# Fitting a helical minibinder to a YchJ family protein

A surface that mixes aromatic rings with acidic groups poses a chemical problem: a binder must cover the nonpolar patches without stranding charges away from water or a partner. The site considered here, on a YchJ family metal-binding protein from Thermithiobacillus, presented such a mixture across helices, strands and loops.

Target sequence: MNATADSPSALFRARFAAFKAGDTDFIWRTYSRGNAFYREYPNPADFRADYGAMLVKGVAVEEILEAREPARFAAARALLPDPDEPAEARGLLVYALVYQVGWHKEYHHELGLFLRQAGHWGFHSSVSTPTRRYRPGTPLKPVVFGGLRFGGAA

Starting minibinder, 87 residues: SLLELNDSVRKKFEKIRDIKELSVLDKVMYFKRLNKIRIKIESINISEELRERMLSTLKKVFEAFSEDDKEKLNYYFDKLREVIKEA

In silico complex, binder last:
């Protein structure tokens, strides 16, 4: 099913729900066109076979809006892999995830680049940094990517 | 076998150009691959001493990946393989 998200935040939330539900078809088809992910999983059946349910404990999201912060948006976009890939529109999100695999609980902050291509939003590329701790249900903690500060909204 | 599983998983990790450019979902998939090794180590018939050495070394592989440290990751994959070969 091709669910049309109307914003980068809406796509992220839909993909997050798909991760929790194991909707691997939705995850598979919502990467950007030509994404390196498709070299690892050119056949969605192989991705489905490798995928287990994601045990997610929490998430917080902040969108960086180009219309409100054009200089900050441009600087942040430049930090991402393949930042100039052709697109109808670009979106930037900063988010934190808490998840568990086996006996390890992992905390990450991620700055993600989303592209609209052929009328659809897809996940394109990101940079991430581990974090020591994030409490589910709290606002995004301050984080720095390439000297730019995100999170810590007061 | 454990050695074959370990080598197969390591091949996937060797293809990573830059750990920091992996998305959170990609990282989860890699952690799940490491967790398959943990489950296998816990299931095989070996001494408790050898099992603990394998698990301790594997934990350092997890930590190196979690820290985005490719040099440490490769180092502990090497160490893990050495311990597995003792089995």
């Amino acid at each position: 099913m091709n669910a049309t998200a109307d914003s980068p935040s809406a796509l992220f939330r839909a993909r997050f729900a798909a991760f929790k539900a194991g909707d691997t078809d939705f995850i598979w088809r919502t990467y950007s066109r030509g994404n390196a992910f498709y070299r690892e999983y050119p056949n969605p059946a192989d991705f489905r076979a490798d995928y287990g349910a994601m045990l997610v404990k929490g998430v917080a999201v902040e969108e960086i809006l180009e219309a409100r912060e054009p200089a900050r948006f441009a600087a942040a976009r430049a930090l991402l892999p393949d930042p100039d890939e052709p697109a109808e529109a670009r979106g930037l999100l900063v988010y934190a995830l808490v998840y568990q695999v086996g006996w390890h609980k992992e905390y990450h902050h991620e700055l993600g680049l989303f592209l609209r291509q052929a009328g659809h939003w897809g996940f394109h590329s990101s940079v991430s940094t581990p974090t020591r701790r994030y409490r589910p249900g709290t606002p995004l903690k301050p984080v720095v990517f390439g000297g730019l500060r995100f999170g810590g909204a007061a | 076998s454990l050695l074959e599983l370990n080598d197969s998983v390591r091949k996937k990790f060797e293809k990573i150009r830059d750990i920091k450019e992996l998305s959170v979902l990609d990282k989860v998939m890699y952690f799940k691959r490491l967790n398959k090794i943990r489950i296998k180590i816990e299931s095989i018939n070996i001494s408790e001493e050898l099992r603990e050495r394998m698990l301790s070394t594997l934990k350092k592989v997890f930590e190196a990946f979690s820290e985005d440290d490719k040099e440490k990751l490769n180092y502990y994959f090497d160490k893990l393989r050495e311990v597995i070969k003792e089995a």

All structures and outcomes below were computed, so they represent a model's expectation of binding and were never measured. Each design was made from the current lead, initially the starting minibinder, and compared with it. Substitutions always refer to the binder.

## Design 1: Glu63 to Asp

Changing Glu63 to Asp was predicted to be neutral, and the starting design remained the current lead. In the binder's third helix, both acids only grazed target His104, so shortening the side chain probably gave up little.

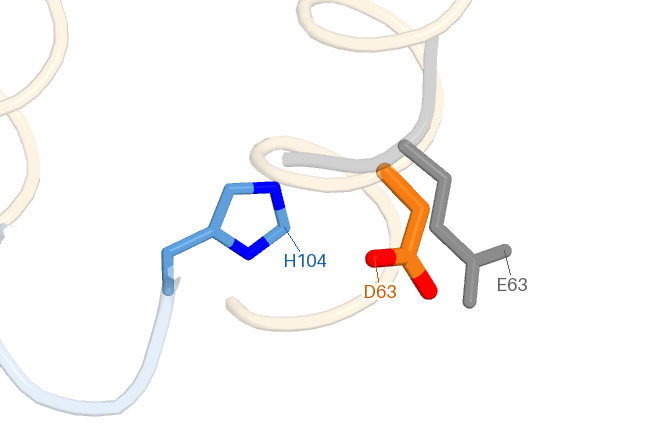
Glu63 to Asp near target His104, with the old side chain in gray, the new one in orange and the target in blue. Each close-up shows one of several predicted models, with close polar atoms joined by dashes; only those that persist from model to model count as bonds in the text.

## Design 2: Lys12 to Ile

With Lys12 changed to Ile, predicted affinity was far lower. The lysine, in the first helix, had formed a salt bridge with target Glu40, whereas the variant could not be placed reliably on the target. Isoleucine has neither the charge nor the reach for such a bridge, a plausible reason for the loss.

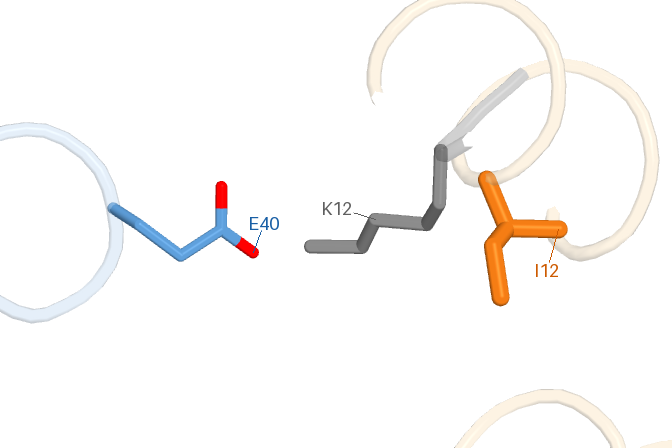
Lys12 to Ile beside target Glu40.

## Design 3: Val24 to Ala, Arg33 to Leu and Asn35 to Asp

Together, Val24 to Ala, Arg33 to Leu and Asn35 to Asp were predicted to be beneficial, and this design became the current lead. All lay in the second helix. Ala24 gave up valine's packing against target Leu97 and Tyr99, but kept the backbone hydrogen bond to Glu110, added one to Tyr99 and touched His108. Leu33 rested against target Asp50, abandoning arginine's salt bridge to Glu40 and hydrogen bond to Tyr41. Asp35 stayed against target Val101.

Meanwhile, binder Lys12 switched its salt bridge from target Glu40 to Asp50. The gain could not be assigned to any single substitution.

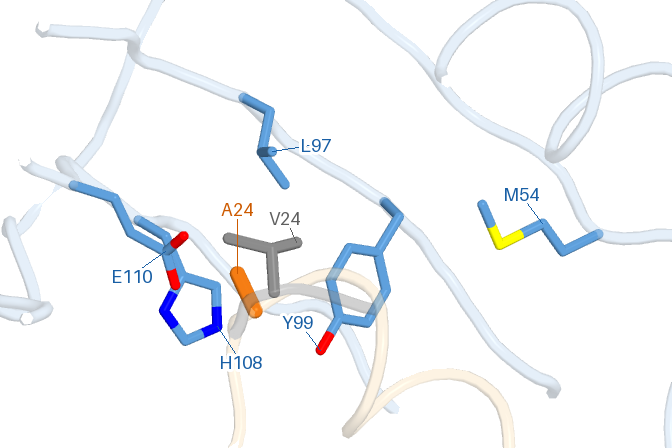
Val24 to Ala among target Met54, Leu97, Tyr99, His108 and Glu110.

## Design 4: Leu22 to Arg, Ala24 to Ile and Val28 to Pro

The modelled interaction became weaker with Leu22 to Arg, Ala24 to Ile and Val28 to Pro, and the set was discarded. Although Arg22, in a loop, gained a salt bridge to target Glu40, Ile24 lost the backbone hydrogen bonds to target Tyr99 and Glu110, and Pro28 lost contact with target Met54. The binder shifted, its Lys15 replacing Lys12 as the partner of target Asp50. Proline lacks an amide hydrogen and may have distorted the second helix, though it was not tested alone.

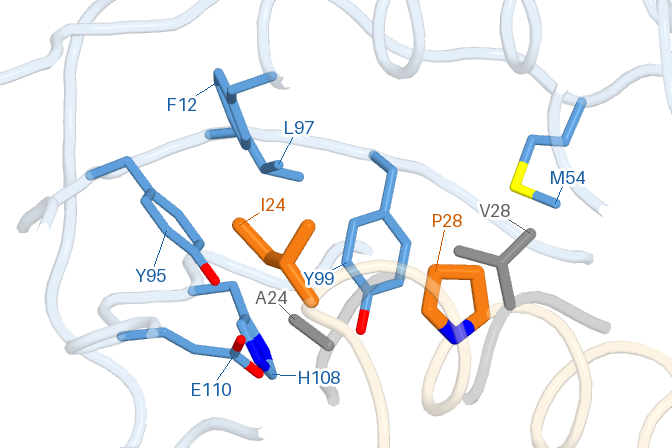
Ala24 to Ile and Val28 to Pro, with target residues including Met54, Tyr99 and Glu110.

## Design 5: Val28 to Ala

Predicted affinity was higher after changing Val28 to Ala, and the substitution was carried forward. Alanine lay against target Met54 and Tyr99 just as valine had, while binder Leu25 now reached target Phe16 and binder Met29 reached target Phe19. The smaller, helix-favoring residue may have let its neighbors settle against these rings.

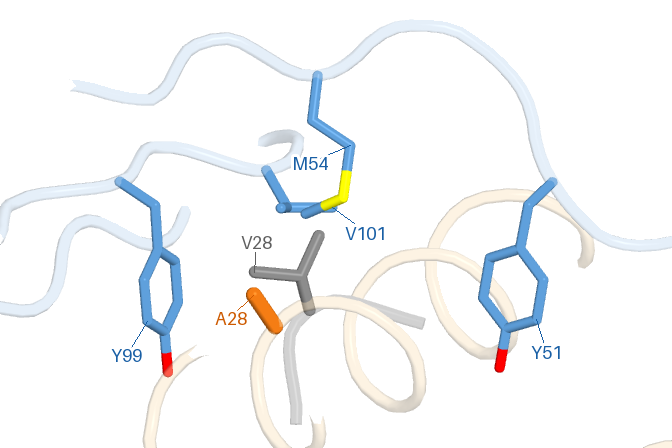
Val28 to Ala with target Tyr51, Met54, Tyr99 and Val101.

## Design 6: Ala24 to Phe, Asp35 to Gly and Lys36 to Phe

The design combining Ala24 to Phe, Asp35 to Gly and Lys36 to Phe was expected to be a much weaker binder. In the current lead, Ala24 fitted against target Leu97 and His108, Asp35 touched target Val101, and Lys36 hydrogen-bonded to the backbone of target Ala49 and Asp50. No dependable complex emerged for the variant. Crowding by a rigid ring at 24, a helix loosened by glycine and the loss of lysine's hydrogen bonds were all possible causes.

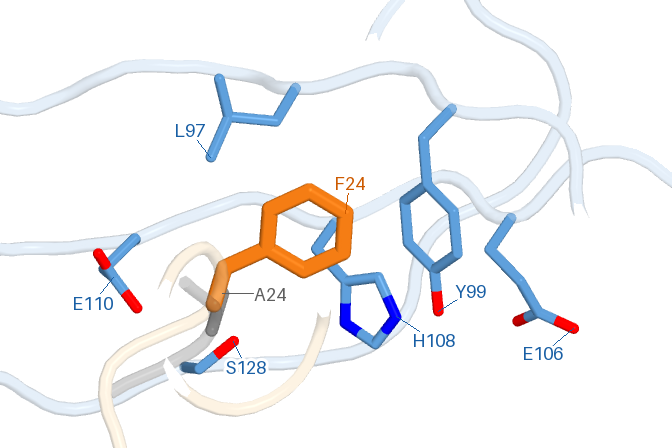
Ala24 to Phe, with target residues including Leu97, Tyr99, His108 and Glu110.

## Design 7: Arg17 to Ser, Leu25 to His and Ala28 to Gln

Arg17 to Ser, Leu25 to His and Ala28 to Gln were jointly predicted to be strongly deleterious, leaving the binding geometry uncertain. Arg17, in a loop, had no lasting partner, but Leu25 had contacted target Phe16 and Phe19, and Ala28 target Met54 and Tyr99. Burying polar groups among these largely nonpolar side chains probably carried a cost in lost hydration.

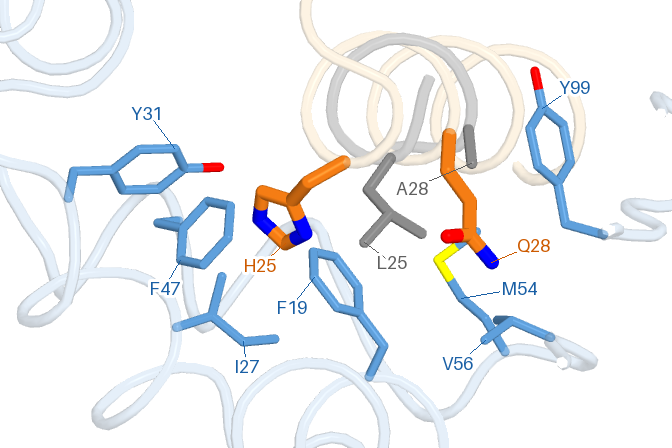
Ala28 to Gln and Leu25 to His, laid onto the earlier design's pose, near target Phe19, Met54 and Tyr99.

## Design 8: Leu25 to Lys, Asp26 to Met and Lys59 to Asn

Predicted affinity was much lower with Leu25 to Lys, Asp26 to Met and Lys59 to Asn, and the model found no convincing arrangement. Lysine brought a charge to the position that had faced target Phe16 and Phe19. Asp26 had hydrogen-bonded to target Tyr31, and Lys59 had lain against target Trp103. The charge at 25 seemed the likeliest difficulty, although any of the substitutions could have contributed.

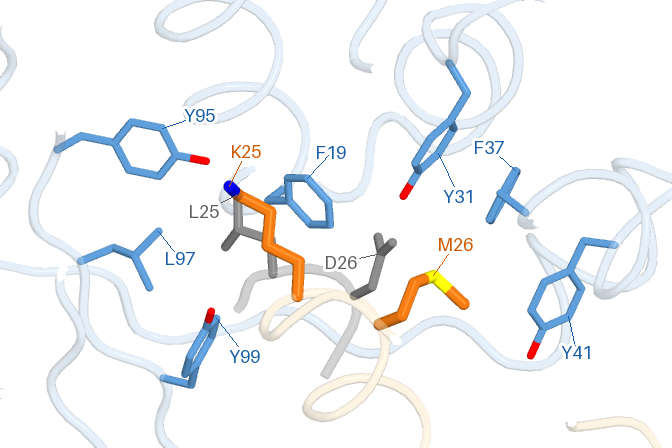
Leu25 to Lys and Asp26 to Met, with target residues including Phe19, Tyr31 and Leu97.

## Design 9: Ser66 to His

Changing Ser66 to His left the modelled interaction about as strong as before, so the current lead stood. Serine, in the third helix, had hydrogen-bonded to target His104 and Glu106. Histidine kept the bond to Glu106 and packed against both, apparently an even exchange.

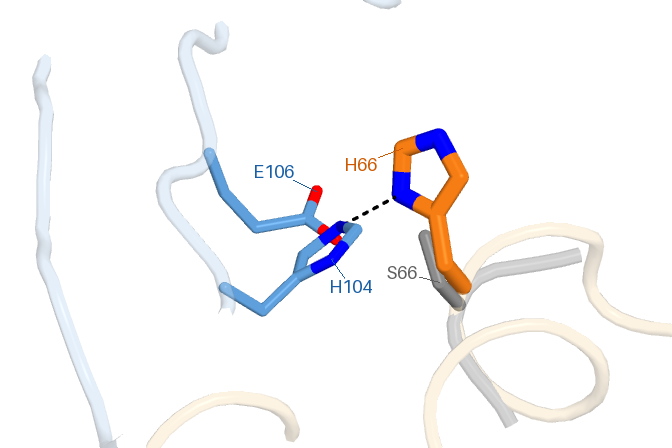
Ser66 to His beside target His104 and Glu106.

## Design 10: Leu33 to Phe

Leu33 to Phe was predicted to be harmless but was not adopted. Leucine had touched target Asp50 and Tyr51, whereas phenylalanine touched only Asp50. Other contacts also lapsed, including that of binder Leu25 with target Phe16. The contacts did not explain why these losses cost so little.

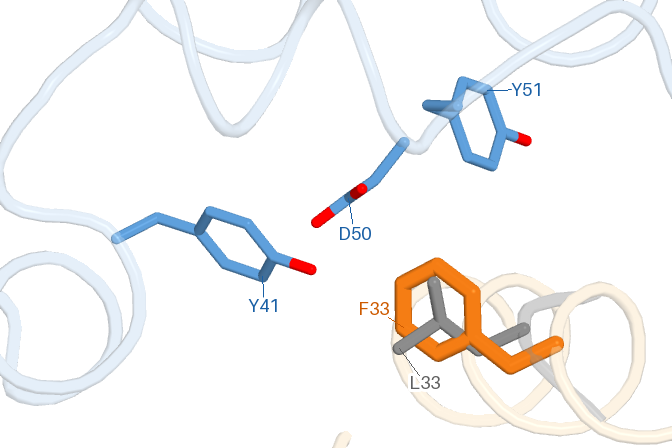
Leu33 to Phe with target Tyr41, Asp50 and Tyr51.

## Design 11: Lys15 to Ser, Ala24 to Val and Arg38 to Val

Predicted affinity scarcely moved with Lys15 to Ser, Ala24 to Val and Arg38 to Val, and none was retained. Ser15 replaced packing against target Glu40 with a hydrogen bond. Val24 kept the backbone bond to target Glu110 and added packing there and on Tyr99. Val38 met target Trp103 as arginine had, though binder Leu58 lost touch with that ring. Gains and losses may have cancelled.

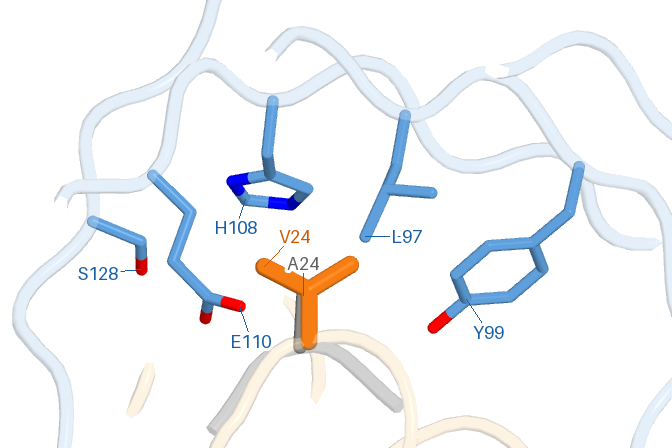
Ala24 to Val among target Leu97, Tyr99, His108, Glu110 and Ser128.

## Design 12: Leu58 to Tyr

The substitution of Leu58 to Tyr was predicted to be neutral, leaving the current lead in place. Leucine had leaned on target Trp103 from the third helix. Tyrosine found no consistent partner, and binder Leu55 also lost contact with the tryptophan, suggesting that this packing contributed little.

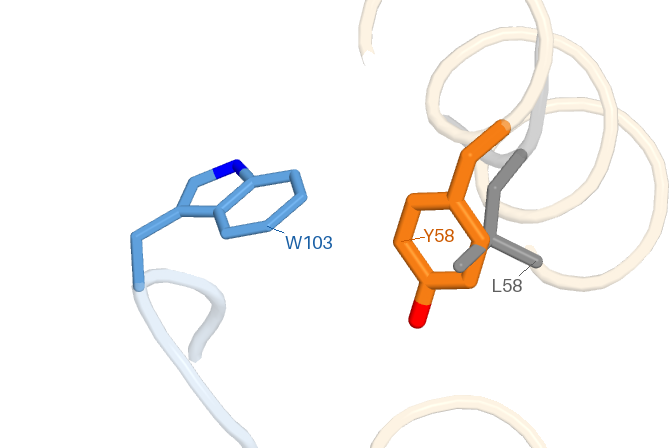
Leu58 to Tyr near target Trp103.

## Design 13: Phe62 to Met

With Phe62 changed to Met, the design was expected to bind about as well as the current lead, which was kept. The ring had contacted target Trp103 and His104, while methionine reached only Trp103. A flexible nonpolar side chain seemed sufficient at this third-helix position.

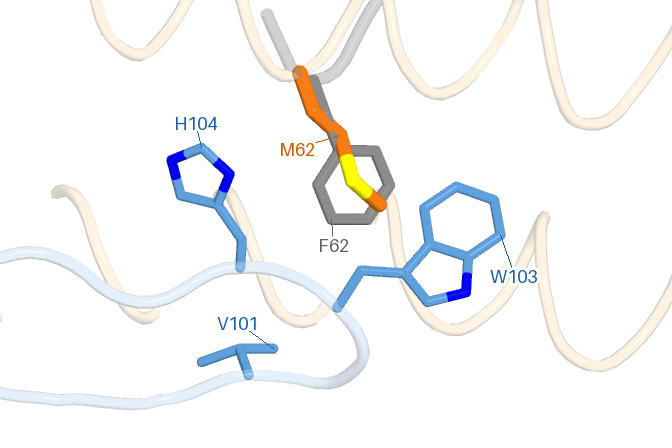
Phe62 to Met with target Val101, Trp103 and His104.

## Design 14: Ala24 to Arg

Ala24 to Arg left predicted affinity essentially unchanged and was not carried forward. Arginine preserved the backbone hydrogen bond to target Glu110, and its new contacts included a salt bridge to target Glu106 and a hydrogen bond to Ser128. Binder Ser66, however, lost its hydrogen bonds to target His104 and Glu106, perhaps offsetting the gain. In the model, then, position 24 had room for a long, flexible side chain.

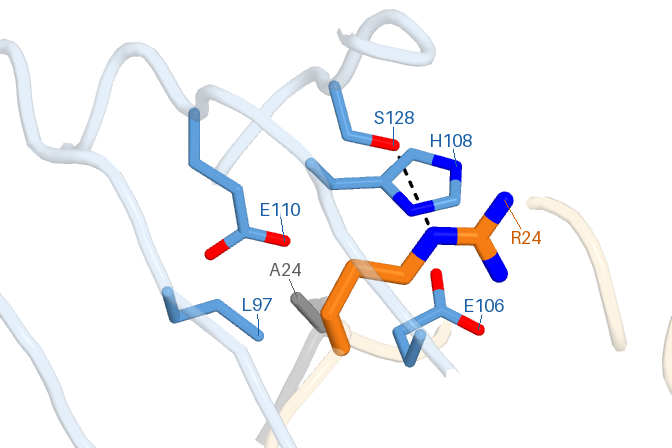
Ala24 to Arg among target Leu97, Glu106, His108, Glu110 and Ser128.

## Design 15: Leu25 to Phe, Asp26 to Asn and Asp35 to Tyr

As a group, Leu25 to Phe, Asp26 to Asn and Asp35 to Tyr were predicted to be neutral and were set aside. Phe25 kept leucine's contacts with target Phe16 and Phe19 and extended to Phe12, Val56 and Leu97. Asn26 preserved the hydrogen bond to target Tyr31, and Tyr35 touched target Gly102 as well as Val101. The nonpolar pocket apparently accepted a larger hydrophobic residue, but broader contact brought no predicted advantage.

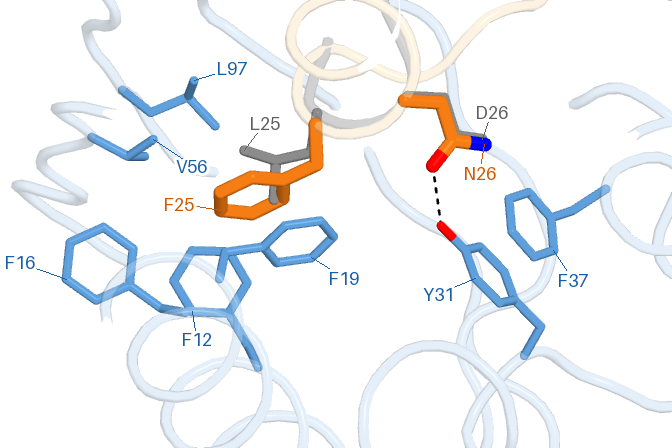
Leu25 to Phe and Asp26 to Asn, with target residues including Phe12, Phe16, Phe19 and Tyr31.

## Design 16: Lys32 to Tyr

The modelled interaction became stronger when Lys32 was changed to Tyr, making this design the current lead. Lysine, in the second helix, had touched target Tyr51 and Val101 and hydrogen-bonded to the backbone of Ala53. Tyrosine instead lay against target Tyr51, Ala53 and Met54, a largely nonpolar patch that probably suited a ring better than a charged chain.

Elsewhere, binder Lys12 gained a hydrogen bond to target Tyr41, binder Ala28 a backbone hydrogen bond to target Tyr99, and binder Met29 a contact with target Met54. Binder residues 33, 35 and 36 lost some contact.

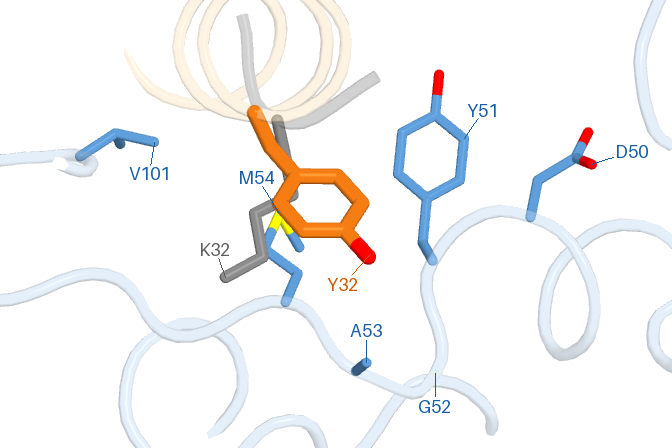
Lys32 to Tyr, with target residues including Tyr51, Ala53, Met54 and Val101.

## Design 17: Lys12 to Leu, Leu22 to Lys and Phe31 to Tyr

Combining Lys12 to Leu, Leu22 to Lys and Phe31 to Tyr was predicted to be harmful, and the design was dropped. The binder's new Tyr31 kept the packing against target Val101, His104 and Glu106 and added a hydrogen bond to Glu106. Position 22 lost only a glancing contact with target Ser126. Leu12, however, forfeited the salt bridge to target Asp50 and the hydrogen bond to Tyr41. Given the earlier isoleucine result, removing this lysine was the most plausible cause.

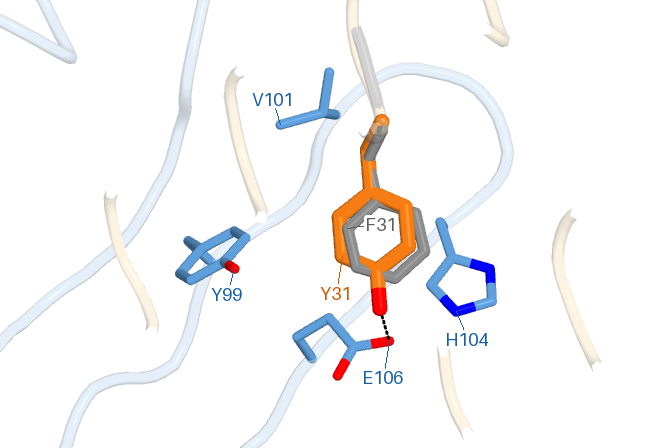
Phe31 to Tyr with target Tyr99, Val101, His104 and Glu106.

## Design 18: Asp35 to Asn, Leu55 to Tyr and Ser56 to Glu

Predicted affinity held steady with Asp35 to Asn, Leu55 to Tyr and Ser56 to Glu, so the current lead was unchanged. Like aspartate, Asn35 only brushed target Val101, Gly102 and Trp103. In the third helix, Tyr55 gained contact with target Trp103, while position 56 still had no regular partner. Extra packing around the tryptophan appeared to offer little.

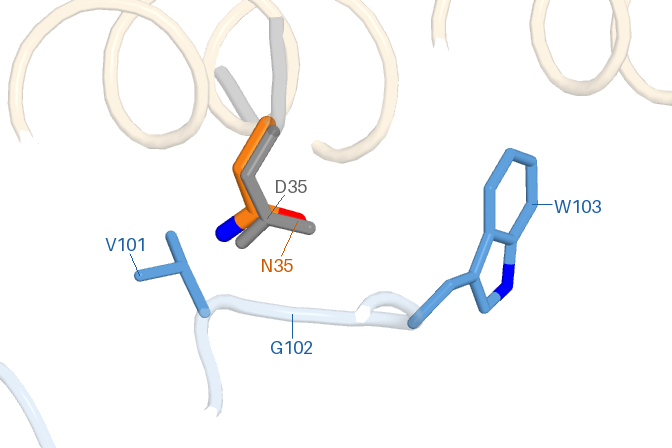
Asp35 to Asn near target Val101, Gly102 and Trp103.

## The resulting binder and the target's preferences

Design 16 was the best overall, with a confidently modelled interface and far higher predicted affinity than the start. It carried Val24 to Ala, Val28 to Ala, Lys32 to Tyr, Arg33 to Leu and Asn35 to Asp.

Final sequence: SLLELNDSVRKKFEKIRDIKELSALDKAMYFYLLDKIRIKIESINISEELRERMLSTLKKVFEAFSEDDKEKLNYYFDKLREVIKEA

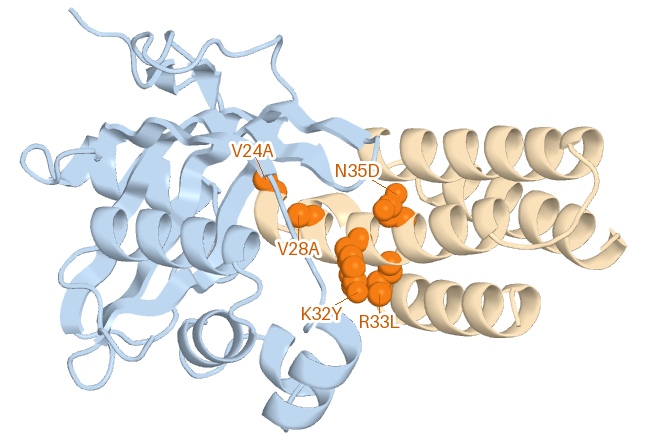
The final complex, with the target in pale blue, the binder in pale orange and side chains that differ from the start as orange spheres.

The predictions favored an interface carried by the binder's second helix: a hydrophobic residue at 25 against target Phe16 and Phe19, a small alanine at 28 against target Tyr99, and tyrosine at 32 across target Tyr51, Ala53 and Met54. Binder Met29 and Phe31 extended this packing, though neither was varied alone. Among polar contacts, the predictions favored lysine at 12 within reach of a target carboxylate. Every lead also kept the backbone hydrogen bond from binder position 24 to target Glu110, which alanine, valine and arginine all supported.

The third helix, around target Trp103 and His104, tolerated several substitutions without predicted benefit. The clearest change to avoid was replacing binder Lys12 with a nonpolar residue. Polar or charged residues at 25, proline or glutamine at 28, and isoleucine or phenylalanine at 24 also accompanied lower predicted affinity, but were tried only in combinations, so their individual costs remained uncertain.